# Mutating a minibinder against bacterial DNA polymerase subunit beta

The target is bacterial DNA polymerase subunit beta, possibly a single domain of it.

Target sequence: MKSLISISKKIWEERKKYFENYLEHGEKIKRIARDLLSDDLKVLIFGSVVRGDWNANSDIDVLIVSEKFSSNWEENRWVRTHIKRSIGSLSPFQIHLASVEEYESWWKRFVEKNCVEV

Starting binder: SKEEDEQMFDLLVKEIAYLIIAMKARGVDVDKDDASKLYSKVYKAFKEEGIEEESFETKGKELLKELEEDEELKELAEDDEFKEKAEELAELID

Folding the sequences together gives this model.
Amino acid sequence: MKSLISISKKIWEERKKYFENYLEHGEKIKRIARDLLSDDLKVLIFGSVVRGDWNANSDIDVLIVSEKFSSNWEENRWVRTHIKRSIGSLSPFQIHLASVEEYESWWKRFVEKNCVEV
Amino acid sequence: SKEEDEQMFDLLVKEIAYLIIAMKARGVDVDKDDASKLYSKVYKAFKEEGIEEESFETKGKELLKELEEDEELKELAEDDEFKEKAEELAELID
Repeated sequence: MKSLISISKKIWEERKKYFENYLEHGEKIKRIARDLLSDDLKVLIFGSVVRGDWNANSDIDVLIVSEKFSSNWEENRWVRTHIKRSIGSLSPFQIHLASVEEYESWWKRFVEKNCVEV
Repeated sequence: SKEEDEQMFDLLVKEIAYLIIAMKARGVDVDKDDASKLYSKVYKAFKEEGIEEESFETKGKELLKELEEDEELKELAEDDEFKEKAEELAELID
């Protein structure tokens, strides 16, 4: 086996572990977010990982709901990148941030059937 | 299987794009000829193993363009874990 193929297989196998252990990672995300925001926030995981039809190229979608999220893109971006670094910069996690109002008005109905609250 | 081969292939395309971004973030001048050489080496290696993906170079170039505009990725590219993986991959490609 060529070394490029073996590296590709390692990347693929390491990435699958995130999906196989997504709840453990979700709990870590919640702890980090609570520490960062000092808030009693909601964390939901949704999409293919919850349905069980994921593959290694999928994203793991995570919604974080807090009254402290704003329309300030720089603050929100910093929160996402800080959390992403803590769980793995190359991990498949896709972090979505929502205010409570954004959650109640439209996120809730898009995730409610296929999500897990952490 | 073919499906698993495609997944491994697509992930490697993504990892190469991240490597290039990490090199640029560290001040290494990576032009589009260098990027094309990296993708061509990977395509050739996979083709020799019977894994043929005609759109590989196109996928890589398109992904790189998208990722070069991603400010969150640029910040993540400075992370030590990211740098270590990118350096490992770069040694094997060279």

None of these binders has been made or tested, so every structure and binding effect here is a prediction.

## V42Q

Binder Val42, in helix 2, only grazes target Leu4. What does V42Q do?

Prediction: The modelled interaction gets much weaker, and the starting design remains the running best. The variant has no reliable placement on the target, perhaps because a longer, polar side chain suits this nonpolar spot poorly.

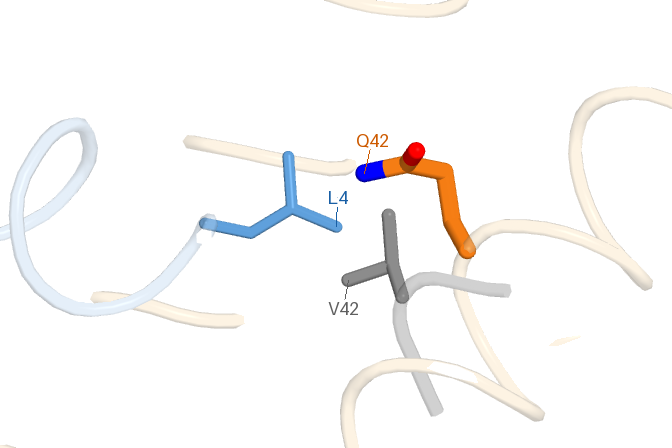
V42Q near target Leu4, with the old side chain gray, the new one orange and target residues blue. The close-ups each come from a single predicted structure, whose polar contacts are dashed; the description keeps to bonds found in a majority of the models.

## K14Y

Binder Lys14, in helix 1, lies near target Arg15, which is also positive. How does K14Y fare?

Prediction: It is expected to reduce affinity and is dropped. The binding geometry becomes uncertain. Tyrosine removes the like-charge pairing, but its bulky ring may cost more than that saves.

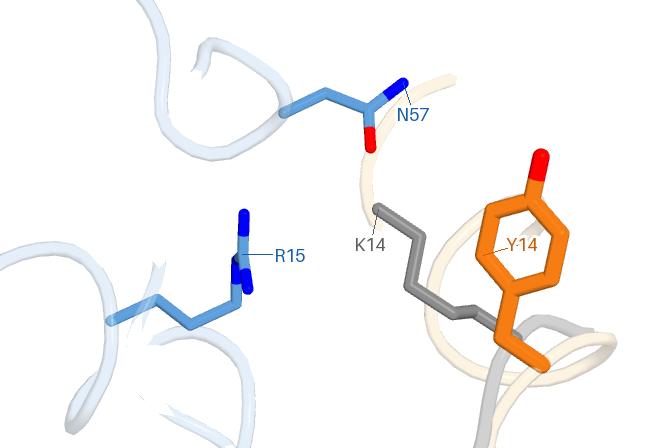
K14Y with target Arg15 and Asn57.

## F46L

Binder Phe46, in helix 2, rests against target Ile5. What follows from F46L?

Prediction: The modelled interaction gets stronger, and this variant becomes the running best. Leu46 contacts target Leu4, while binder Glu49 gains hydrogen bonds to target Ser3 and the Leu4 backbone. The smaller hydrophobic side chain may let helix 2 settle more snugly.

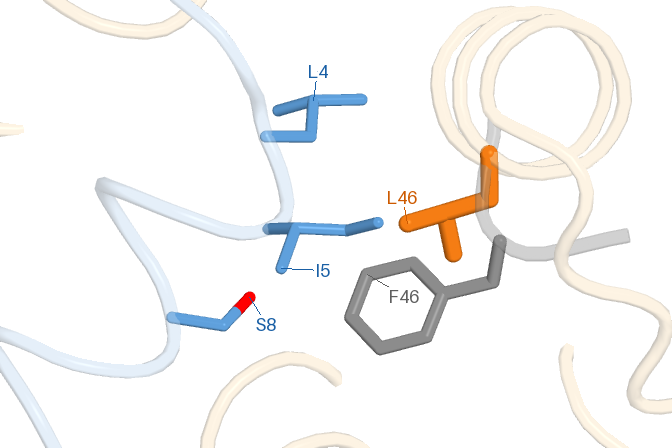
F46L with target Leu4, Ile5 and Ser8.

## L76V

Binder Leu76, in helix 4, nestles against target Thr81, Lys84 and Arg85. What happens with L76V?

Prediction: It is predicted to destabilize the complex greatly, so leucine stays. No dependable arrangement emerges. Valine may be too short to reach the nonpolar parts of those side chains, and it favors helices less.

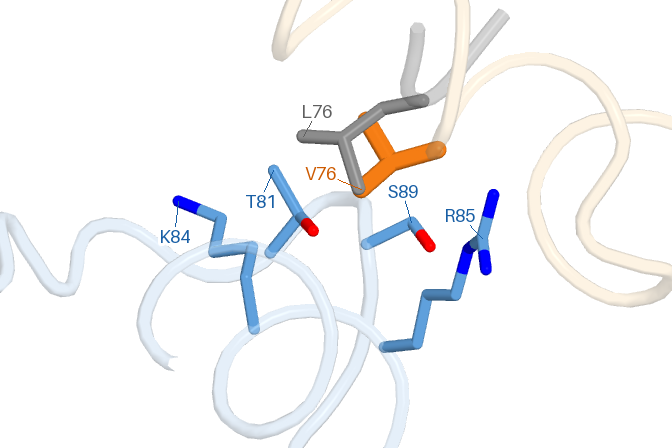
L76V with target Thr81, Lys84, Arg85 and Ser89.

## E72Q

Binder Glu72, in helix 4, touches target Arg77 and Thr81 and forms a salt bridge with Arg80. What is the effect of E72Q?

Prediction: Affinity is expected to fall sharply, and Glu72 is kept. The variant cannot be positioned with confidence. Glutamine is similar in size but neutral, which suggests that the charge matters beside these arginines.

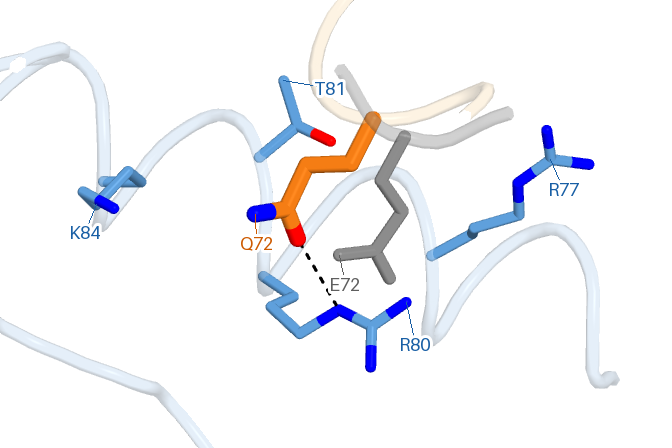
E72Q with target Arg77, Arg80, Thr81 and Lys84.

## L12Y

Binder Leu12, in helix 1, lightly brushes target Ser8. How does L12Y compare with the running best?

Prediction: Its modelled interaction is far weaker, and it is set aside. How it would sit on the target is unclear. Tyrosine may crowd the interface or disturb the binder's own packing.

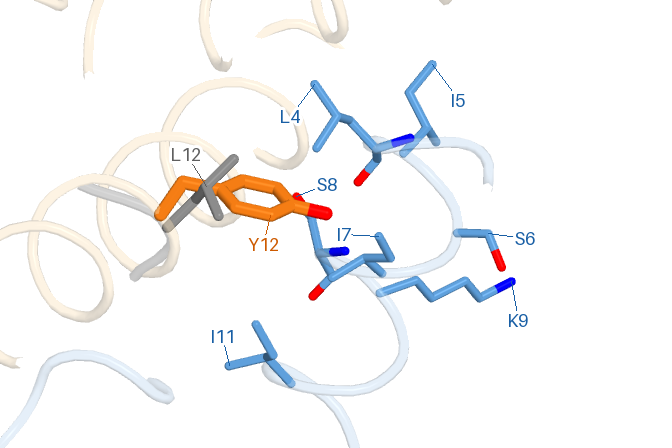
L12Y laid onto the earlier design's pose, with target Ser8 and neighbors including Leu4, Ile5 and Ile11.

## D79Q

Binder Asp79, in a loop, makes a salt bridge with target Arg85. What does D79Q change?

Prediction: A large destabilization is predicted, so aspartate remains. Gln79 still touches Arg85, but the salt bridge is gone, a likely cause of the decline. Binder Gln7 also loses its hydrogen bond to the target Ala56 backbone, and binder Glu49 its bond to target Ser3 and its packing against Leu4.

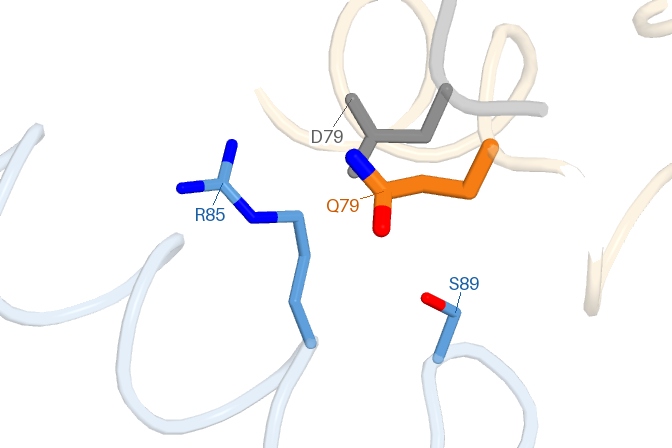
D79Q with target Arg85 and Ser89.

## L89I

Binder Leu89, in helix 5, has no consistent contact with the target. What comes of L89I?

Prediction: Expected affinity is essentially unchanged, and the running best keeps leucine. Ile89 makes no lasting contact either, which may explain the tolerance, although binder Glu49 loses its hydrogen bond to target Ser3.

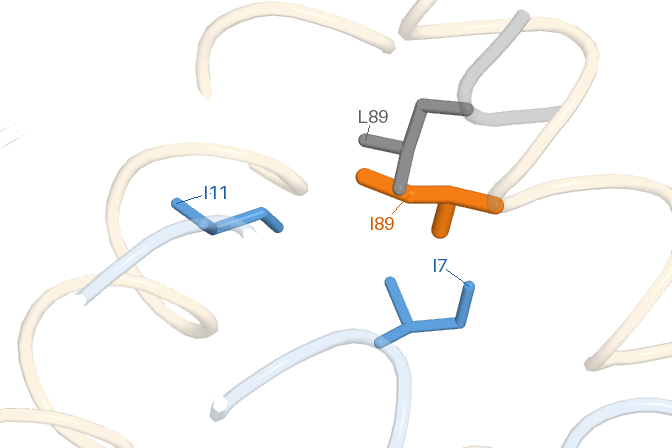
L89I with target Ile7 and Ile11.

## E4W

Binder Glu4, in helix 1, lies against target Trp12. How does the complex respond to E4W?

Prediction: The modelled interaction weakens, and the mutation is dropped. Trp4 only skims Trp12. Binder Gln7 loses its hydrogen bond to Trp12, and binder Met8 its contact with target Lys9, suggesting that the large ring unsettles its neighbors.

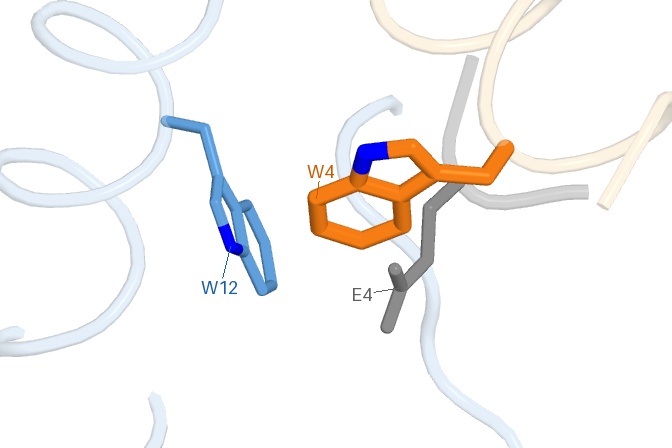
E4W with target Trp12.

## D94W

Asp94, in the loop that ends the binder, makes no persistent target contact. What does D94W do?

Prediction: It is expected to reduce affinity and is not carried forward. Trp94 finds no steady partner either, so the contacts do not explain this result.

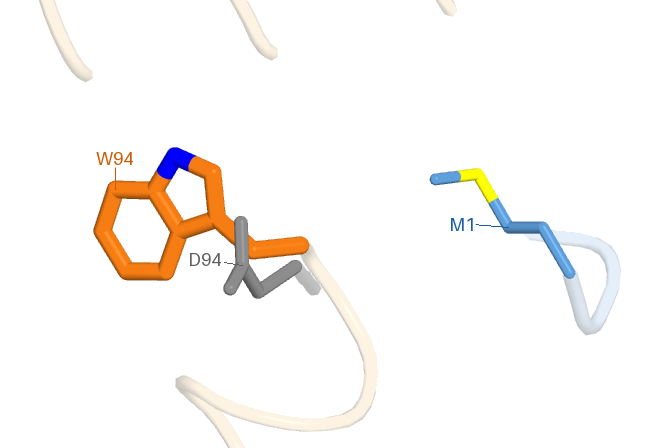
D94W with target Met1.

## M8L

Binder Met8, in helix 1, contacts target Ser8, Lys9 and Trp12. How does M8L fare?

Prediction: It is predicted to destabilize the complex, so methionine stays. Leu8 keeps those partners and adds a backbone hydrogen bond to target Ser8. However, binder Gln7 loses its hydrogen bonds to target Trp12 and Ala56, and binder Glu49 its packing against target Leu4. The branched side chain may shift how the binder sits.

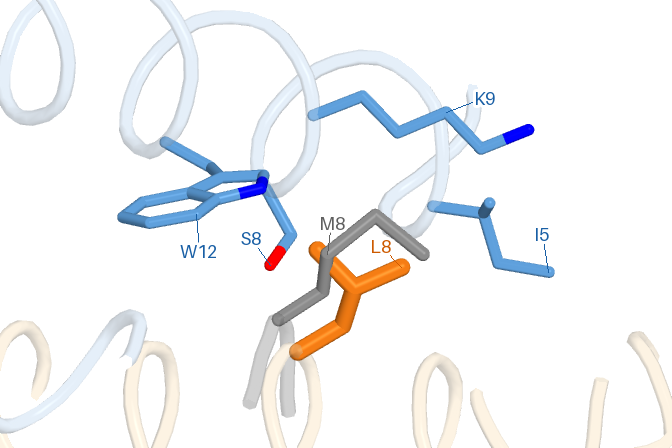
M8L with target Ile5, Ser8, Lys9 and Trp12.

## L11H

Binder Leu11, in helix 1, sits among target Trp12, Arg15 and Asn57. What happens with L11H?

Prediction: The modelled interaction becomes much weaker, and leucine is retained. No trustworthy binding geometry appears. A polar ring probably cannot replace leucine's hydrophobic fit against the tryptophan and the arginine's carbon chain.

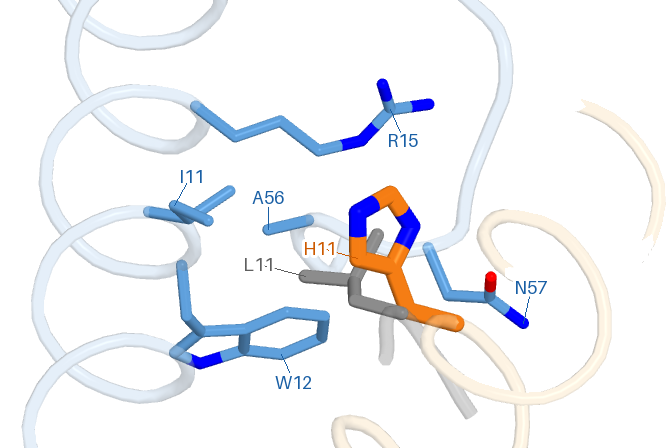
L11H with target Ile11, Trp12, Arg15, Ala56 and Asn57.

## L76Y

In the running best, binder Leu76 still meets target Thr81, Lys84 and Arg85. What about L76Y?

Prediction: It is expected to reduce affinity greatly and is discarded. The binder's placement becomes uncertain. With both smaller valine and larger tyrosine disfavored, this site seems to prefer leucine's size and shape.

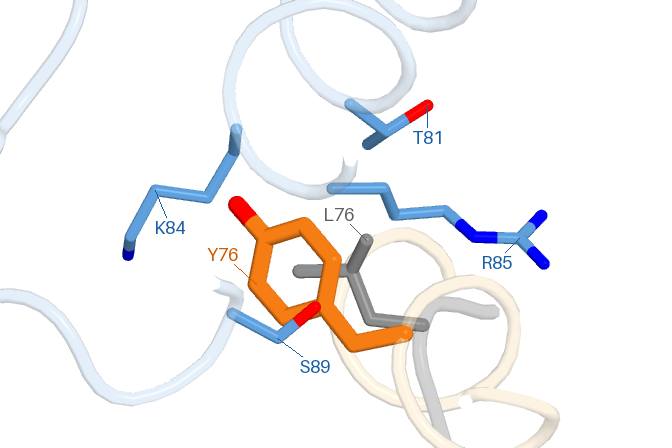
L76Y with target Thr81, Lys84, Arg85 and Ser89.

## E15Q

Binder Glu15, in helix 1, leans on target Ile11. What is the effect of E15Q?

Prediction: It is expected to enhance affinity greatly, and joins F46L in the running best. Gln15 still contacts Ile11. Binder Gln7 and Lys14 gain hydrogen bonds to target Asn57, and binder Phe9 now meets target Ser8. Gln7 gives up its bonds to target Trp12 and Ala56, and binder Leu76 its contact with target Arg85. A neutral amide is probably easier than a charge to bury beside isoleucine, and may let helix 1 reseat.

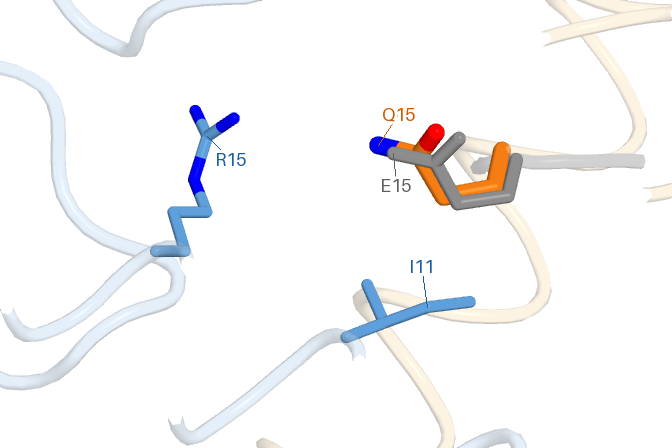
E15Q with target Ile11 and Arg15.

## E49R

Binder Glu49, in helix 2, lies against target Ser3, Leu4 and Ile5, hydrogen bonding to the serine and to the backbone of the others. What follows from E49R?

Prediction: The complex is predicted to be far less stable, so glutamate stays. Arg49 touches only Ile5 and lacks those hydrogen bonds. Distant contacts shift too: binder Glu75 gains a hydrogen bond to target Thr81, while binder Glu72 and Asp79 lose packing against target Arg80 and Arg85, respectively. Glutamate likely caps the start of the target helix by accepting backbone hydrogen bonds, which arginine's side chain cannot do.

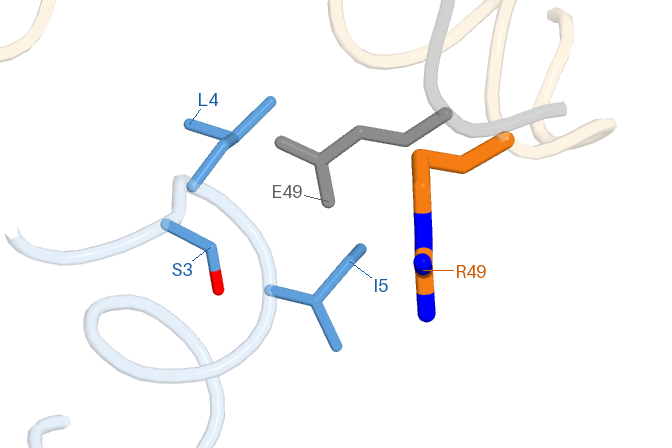
E49R with target Ser3, Leu4 and Ile5.

## Q7E

Binder Gln7, in helix 1, touches target Trp12 and Asn55 and hydrogen bonds to Asn57. What does Q7E change?

Prediction: The modelled interaction gets weaker, and glutamine is kept. Glu7 still touches Asn55, hydrogen bonds to Trp12 and has a backbone hydrogen bond with Asn57. Binder Lys14 loses its bond to Asn57, and binder Val42 and Glu72 lose packing against target Leu4 and Arg80, respectively. A carboxylate cannot donate hydrogen bonds, which may upset the network around this target loop.

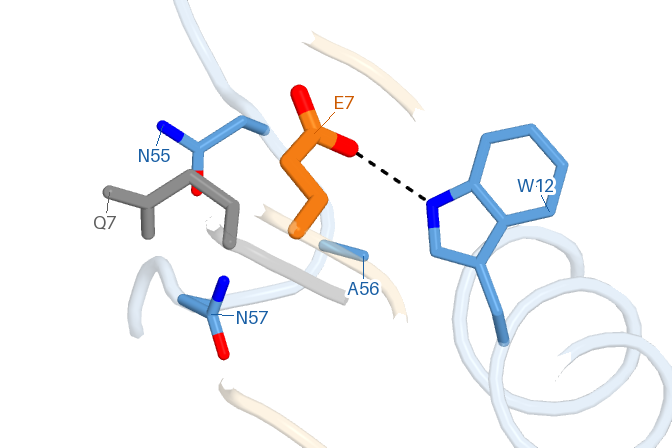
Q7E with target Trp12, Asn55, Ala56 and Asn57.

## The design with F46L and E15Q

The best design overall carries F46L and E15Q, and its modelled interaction is much stronger than that of the starting binder.

Final binder: SKEEDEQMFDLLVKQIAYLIIAMKARGVDVDKDDASKLYSKVYKALKEEGIEEESFETKGKELLKELEEDEELKELAEDDEFKEKAEELAELID

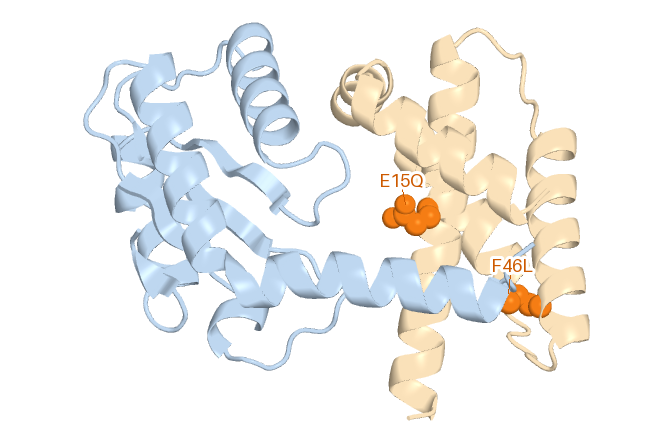
The final complex, with the target pale blue, the binder pale orange and the side chains changed by F46L and E15Q as orange spheres.

## What does this target want from a binder?

Along binder helix 1, the predictions favor hydrophobic Met8 and Leu11 against target Trp12, neutral Gln15 beside target Ile11, and Gln7 and Lys14 as hydrogen-bond partners for target Asn57. In helix 2, they favor modestly sized nonpolar residues, Val42 and Leu46, against target Leu4, with binder Glu49 accepting hydrogen bonds where that target helix begins.

At the target's basic patch, they favor acidic binder residues, Glu72 and Asp79, paired with target Arg80 and Arg85, and leucine at binder position 76.

The predictions argue against removing the negative charge at binder position 72 or 79, reversing it at 49, or introducing one at 7. They also disfavor the polar replacements tried at 11 and 42, leucine at 8, valine at 76, and the large aromatics tried at 4, 12, 14, 76 and 94, even where the original residue has little contact with the target.